Scientist: The target is a DUF3841 domain-containing protein from Bacillales: MGTFWTIQSIEKWQEVKDIGYLTGAYDYVWPEFIEPYQWMVQQMKSRIKDCNQEDAPIWLWTERPDLRRSGHLGKGERGVLLKVDIDDKRVLLSDFQAWHFVLDGTYCNVEAKEDSELNLSSESIQRSWEKIFDLNYLYNHPEWGDCVIQGVTCNVFLHEITLEKEFISR

The starting nanobody, numbered sequentially along its chain, is: EVQLVESGGGLVQPGGSLTLSCAASGSTFSNPIMAWYRQAPGKKRELVAGIFYSGRAYYADSVKGRFTISRDNAKNSVYLQMNSLRAEDTAVYYCAVETYGADASWHWGQGTLVTVSS

All structures and binding effects here are computed predictions, not laboratory measurements.

What does Phe52Tyr, in the nanobody's CDR2, do?

Colleague: It greatly reduces predicted binding. Phe52 rests against the target's Phe33, Leu103 and Asp104. The added hydroxyl may be hard to fit into that partly hydrophobic patch, but the mutant cannot be placed reliably, so this is only an inference. The starting design remains our reference.

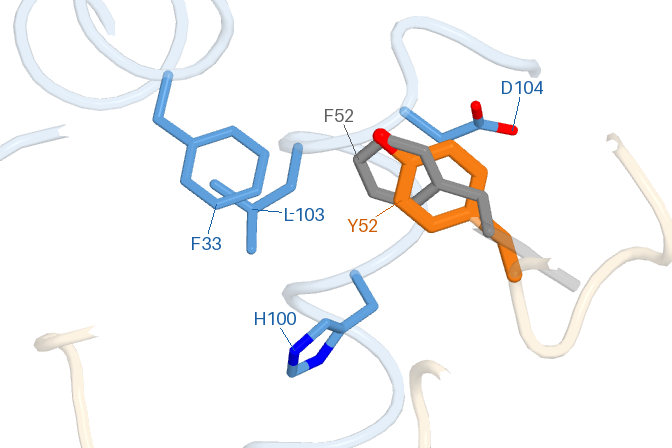
Phe52Tyr, with the old side chain gray, the new one orange, and target residues Phe33, His100, Leu103 and Asp104 blue. In every panel, a dashed line is a polar contact in that particular model; only those that persist from model to model count as bonds in the text.

Scientist: What about Ser30Arg, in CDR1?

Colleague: Predicted binding is greatly improved, and this mutant becomes the reference. Serine only grazes the target's Gln97. Arginine forms a backbone hydrogen bond with it, packs against it and target Trp144, and hydrogen-bonds to the target backbone at Glu143 and Trp144. Its long stem and hydrogen-donating tip probably both help. The binder also gains a backbone hydrogen bond from Ser54 to target Asp104, and packing of Tyr100 against target Phe96.

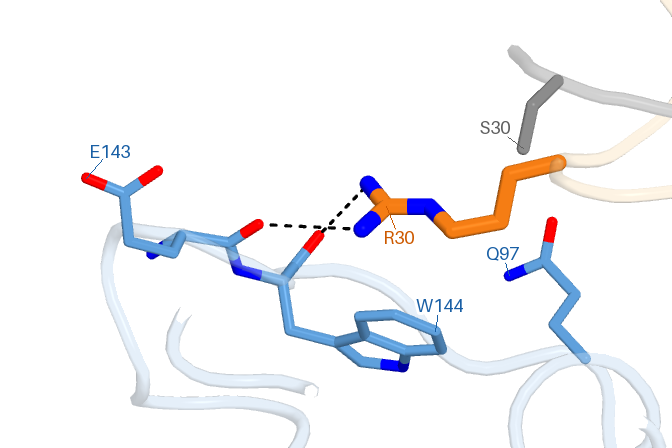
Ser30Arg, with target residues Gln97, Glu143 and Trp144.

Scientist: And Asn31Arg, next door?

Colleague: Predicted binding is essentially unchanged, so the reference stays. Asparagine brushes the target's His100 and Phe101, while arginine lies against Phe101 and forms a salt bridge with target Asp104. The cost of ordering and desolvating a flexible, charged side chain may cancel those gains.

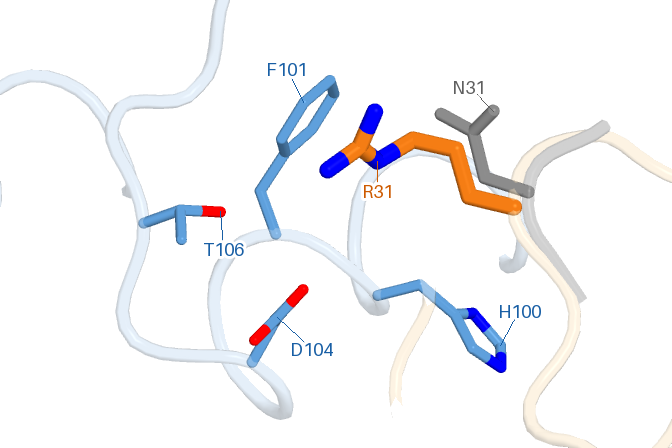
Asn31Arg, with target residues His100, Phe101, Asp104 and Thr106.

Scientist: How does Arg30Phe fare in the same loop?

Colleague: It reduces predicted binding. Phenylalanine keeps the backbone hydrogen bond to target Gln97 and the packing against Gln97 and Trp144, but its ring cannot hydrogen-bond to the target backbone at Glu143 and Trp144. The binder also loses Ser54's backbone bond to target Asp104 and Asp103's hydrogen bond to target Tyr37. Bulk alone seems unable to replace arginine.

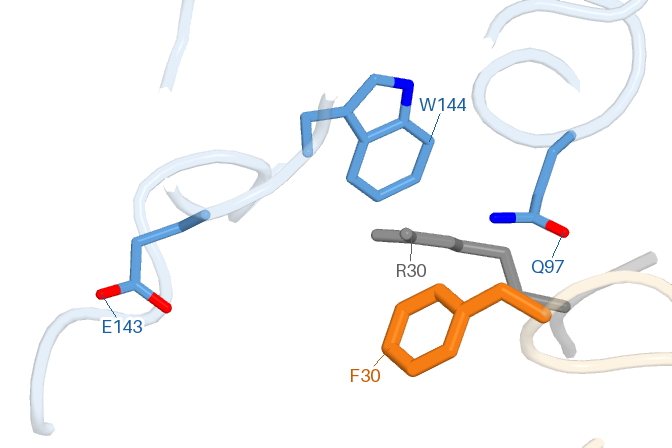
Arg30Phe, with target residues Gln97, Glu143 and Trp144.

Scientist: What happens with Gly101Pro, in CDR3?

Colleague: Predicted binding stays about level, and glycine is retained. Glycine skims the target's Trp61 and Phe96, whereas proline packs against Trp59 and Phe96. That gain may be offset elsewhere: the binder's Arg30 loses its bond to target Glu143, and its Asp103 loses contact with target Tyr37 and Trp59.

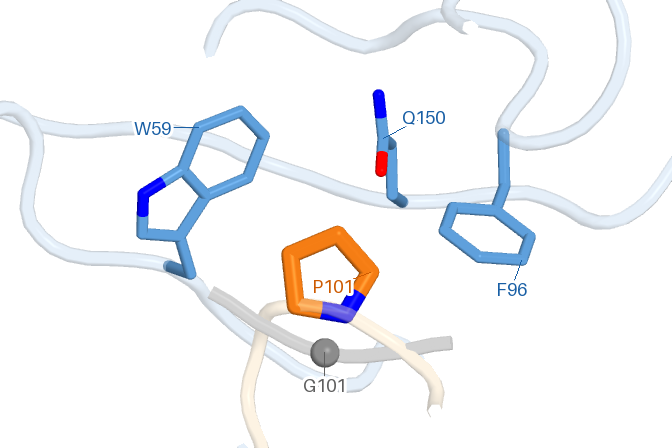
Gly101Pro, with the old binder overlaid on the new pose beside target residues Trp59, Phe96 and Gln150.

Scientist: And Arg30Tyr, in CDR1?

Colleague: Predicted binding is reduced, so arginine stays. Tyrosine holds on to target Gln97 but gives up the interactions with Glu143 and Trp144. Binder residues Ile33, Ser54 and Tyr100 lose contacts too. A hydroxyl on a rigid ring apparently cannot reproduce the hydrogen bonding of arginine's flexible tip.

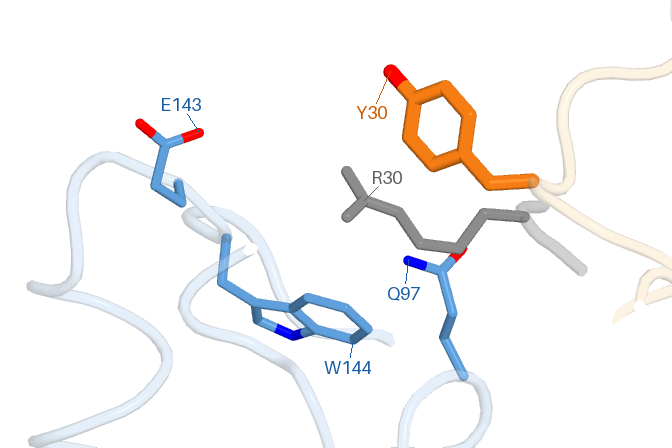
Arg30Tyr, with target residues Gln97, Glu143 and Trp144.

Scientist: What does Thr99Ser do in CDR3?

Colleague: It leaves predicted binding about the same and is not kept. Both residues hydrogen-bond to the target's Arg69, suggesting that threonine's methyl group is dispensable. The binder's Arg45 loses contact with target Lys75, and its Asp103 with target Tyr37 and Trp59, at no evident cost.

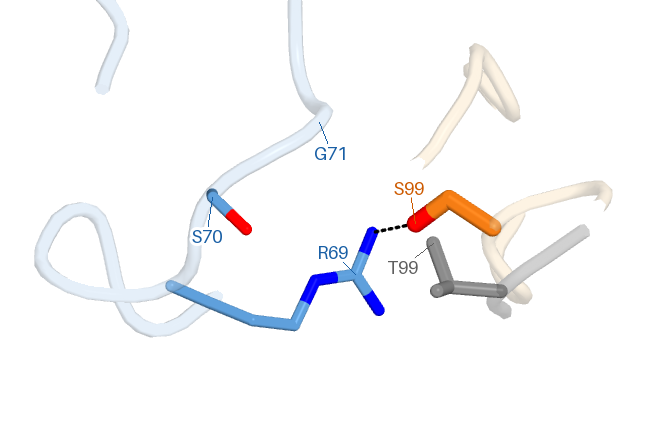
Thr99Ser, with target residues Arg69, Ser70 and Gly71.

Scientist: How about Tyr53Leu, in CDR2?

Colleague: This mutant has reduced predicted binding, so tyrosine stays. Tyrosine has only glancing contact with target Asp104, and leucine makes no lasting contact. The neighboring Ser54 loses its backbone hydrogen bond to that aspartate, so the ring may help indirectly by positioning the loop.

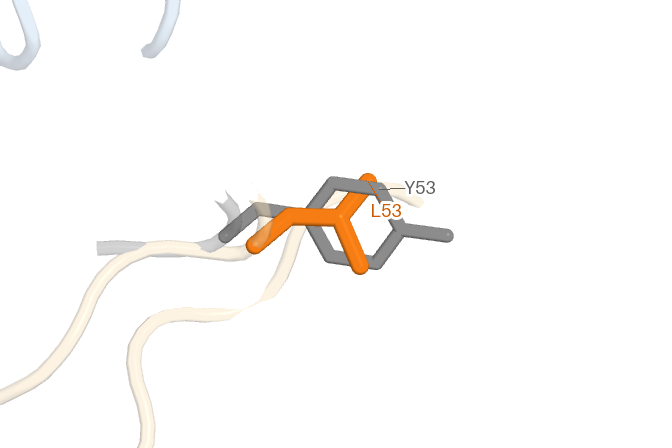
Tyr53Leu, with no target residue near enough to draw.

Scientist: And Tyr58Gly, at the end of CDR2?

Colleague: Predicted binding improves, making this the reference, with Ser30Arg carried along. Tyrosine lies against the target's Glu32, which glycine hardly reaches, but the binder's Ile33 now packs against target Trp30. Removing the ring may let nearby surfaces settle together more comfortably.

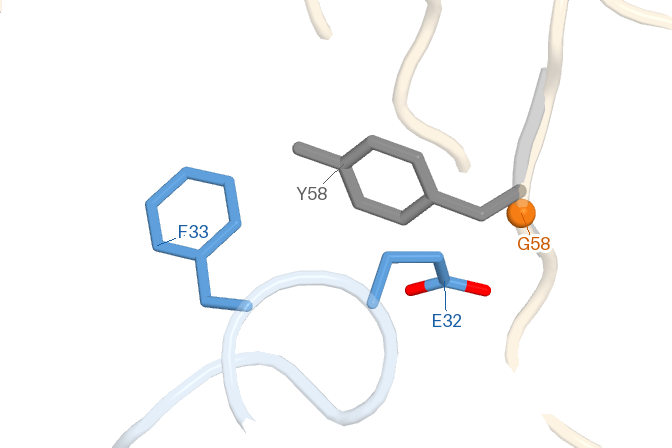
Tyr58Gly, with target residues Glu32 and Phe33.

Scientist: What comes of Asp103Gly, in CDR3?

Colleague: There is no appreciable change in predicted binding, and the reference stands. Aspartate packs against target Trp59, while glycine only brushes Tyr37 and Trp59. That packing seems to contribute little in this pose.

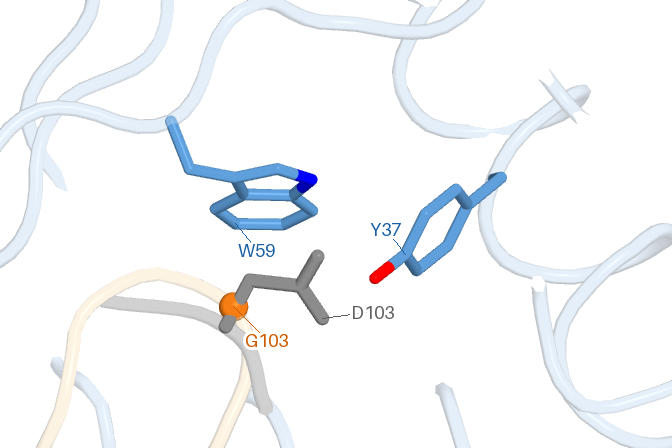
Asp103Gly, with target residues Tyr37 and Trp59.

Scientist: What does the CDR1 substitution Asn31Arg do on this reference?

Colleague: Predicted binding is again unchanged, so asparagine stays. Arginine replaces light contact with target His100 and Phe101 with packing against Phe101, this time without the salt bridge. With or without that bridge, it offers no clear advantage.

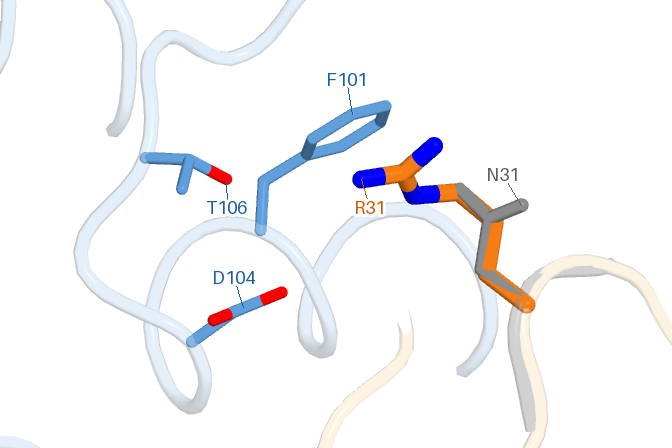
Asn31Arg, with target residues Phe101, Asp104 and Thr106.

Scientist: And Thr28Ile, also in CDR1?

Colleague: It makes little difference to predicted binding and is not carried forward. Neither residue steadily touches the target, which may explain the tolerance. The binder's Phe29 trades target His100 for Val148, and its Tyr100 gains a hydrogen bond to the backbone of target Ile149, without net benefit.

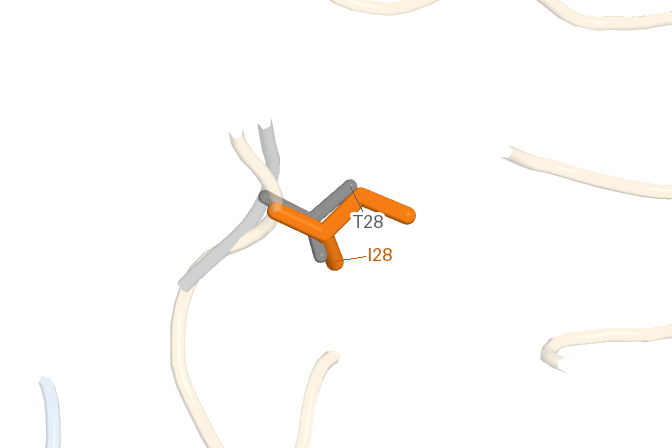
Thr28Ile, with no target residue close enough to show.

Scientist: How does Phe52Ile fare in CDR2?

Colleague: Predicted binding is reduced, and phenylalanine stays. Its ring spans the target's Glu32, Phe33, Leu103 and Asp104, whereas isoleucine reaches only Phe33 and Asp104. Target Asp104 also loses its backbone hydrogen bond with binder Ser54 and its salt bridge with binder Arg56. Together with the tyrosine mutant, this suggests a site suited to a flat ring with no polar tip.

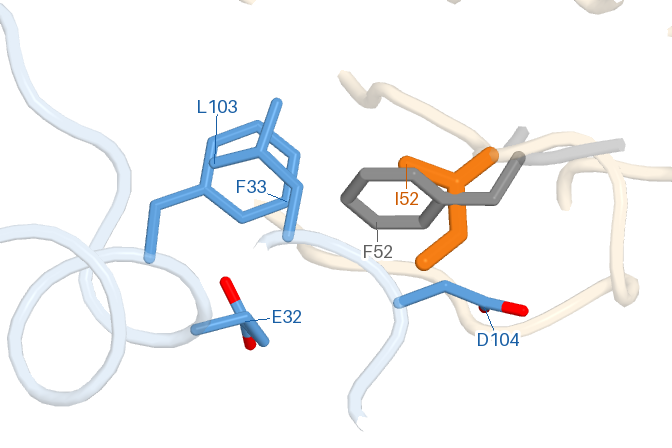
Phe52Ile, with target residues Glu32, Phe33, Leu103 and Asp104.

Scientist: What about Trp106Lys, in CDR3?

Colleague: It improves predicted binding and joins the reference. Tryptophan packs against target Trp30 and makes a backbone hydrogen bond to Ser70, while lysine merely grazes target Gly71. However, the binder shifts: its Glu1 hydrogen-bonds to target Ser70, its Phe52 meets target Trp30, and its Arg56 meets target Glu32. Binder Arg45 also moves away from the similarly charged target Lys75, although binder Glu98 loses its hold on target His100. The benefit probably comes from this repositioning more than from lysine's own contact.

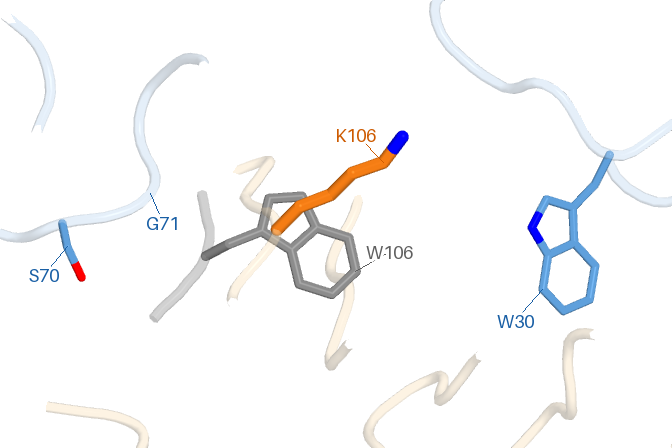
Trp106Lys, with target residues Trp30, Ser70 and Gly71.

Scientist: And Asp103Asn, in the same loop?

Colleague: Predicted binding holds steady, so aspartate stays. In the shifted pose, both residues pack against target Trp61 and Phe96, but only aspartate forms a salt bridge with target Arg69. Binder Arg30 gains a hydrogen bond to target Gln97, while binder Arg56 loses its salt bridge and Ala102 its packing against target Trp61. As with glycine earlier, the charge appears dispensable.

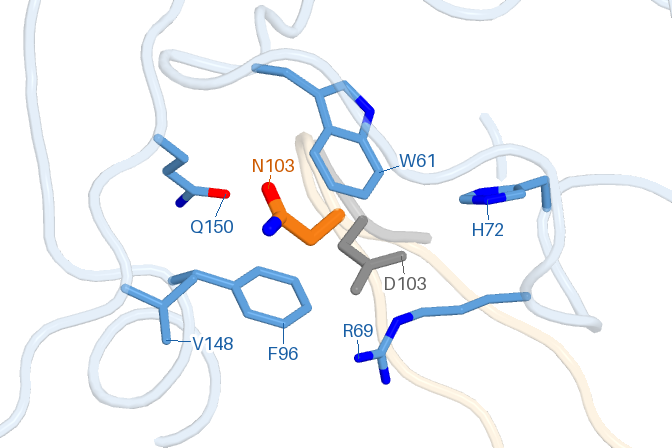
Asp103Asn, with target residues Trp61, Arg69, His72, Phe96, Val148 and Gln150.

Scientist: Which design is best overall?

Colleague: The one combining Ser30Arg, Tyr58Gly and Trp106Lys, whose predicted binding is greatly improved over the start and whose interface is modelled with confidence: EVQLVESGGGLVQPGGSLTLSCAASGSTFRNPIMAWYRQAPGKKRELVAGIFYSGRAGYADSVKGRFTISRDNAKNSVYLQMNSLRAEDTAVYYCAVETYGADASKHWGQGTLVTVSS

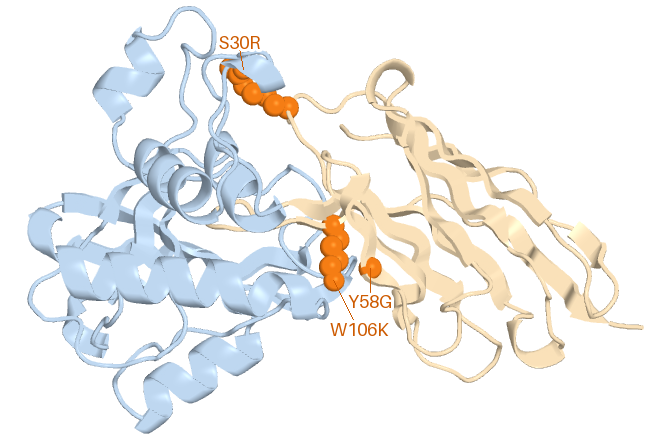
The final complex, with the target pale blue, the binder pale orange, and the Ser30Arg, Tyr58Gly and Trp106Lys substitutions as orange spheres.

Scientist: So what does this target want from a binder?

Colleague: The predictions favor arginine at binder position 30, to pack against the target's Gln97 and Trp144 and hydrogen-bond to the nearby backbone. At 52 they favor phenylalanine, lying across target Trp30, Phe33 and Leu103. Beside it, the binder's polar Ser54 and Arg56 engage target Asp104, perhaps supported by Tyr53. In CDR3, Tyr100 packs against target Tyr28, Phe33 and Leu103, and the small Ala102 against target Trp59, Leu60 and Trp61, though no mutant tests positions 54, 56, 100 or 102.

Large rings are not favored everywhere: glycine outperforms tyrosine at 58, and lysine outperforms tryptophan at 106. The substitutions at 28, 31, 99, 101 and 103 are tolerated without gain, even when they add contacts. The predictions argue against phenylalanine or tyrosine at 30, leucine at 53, and isoleucine or especially tyrosine at 52.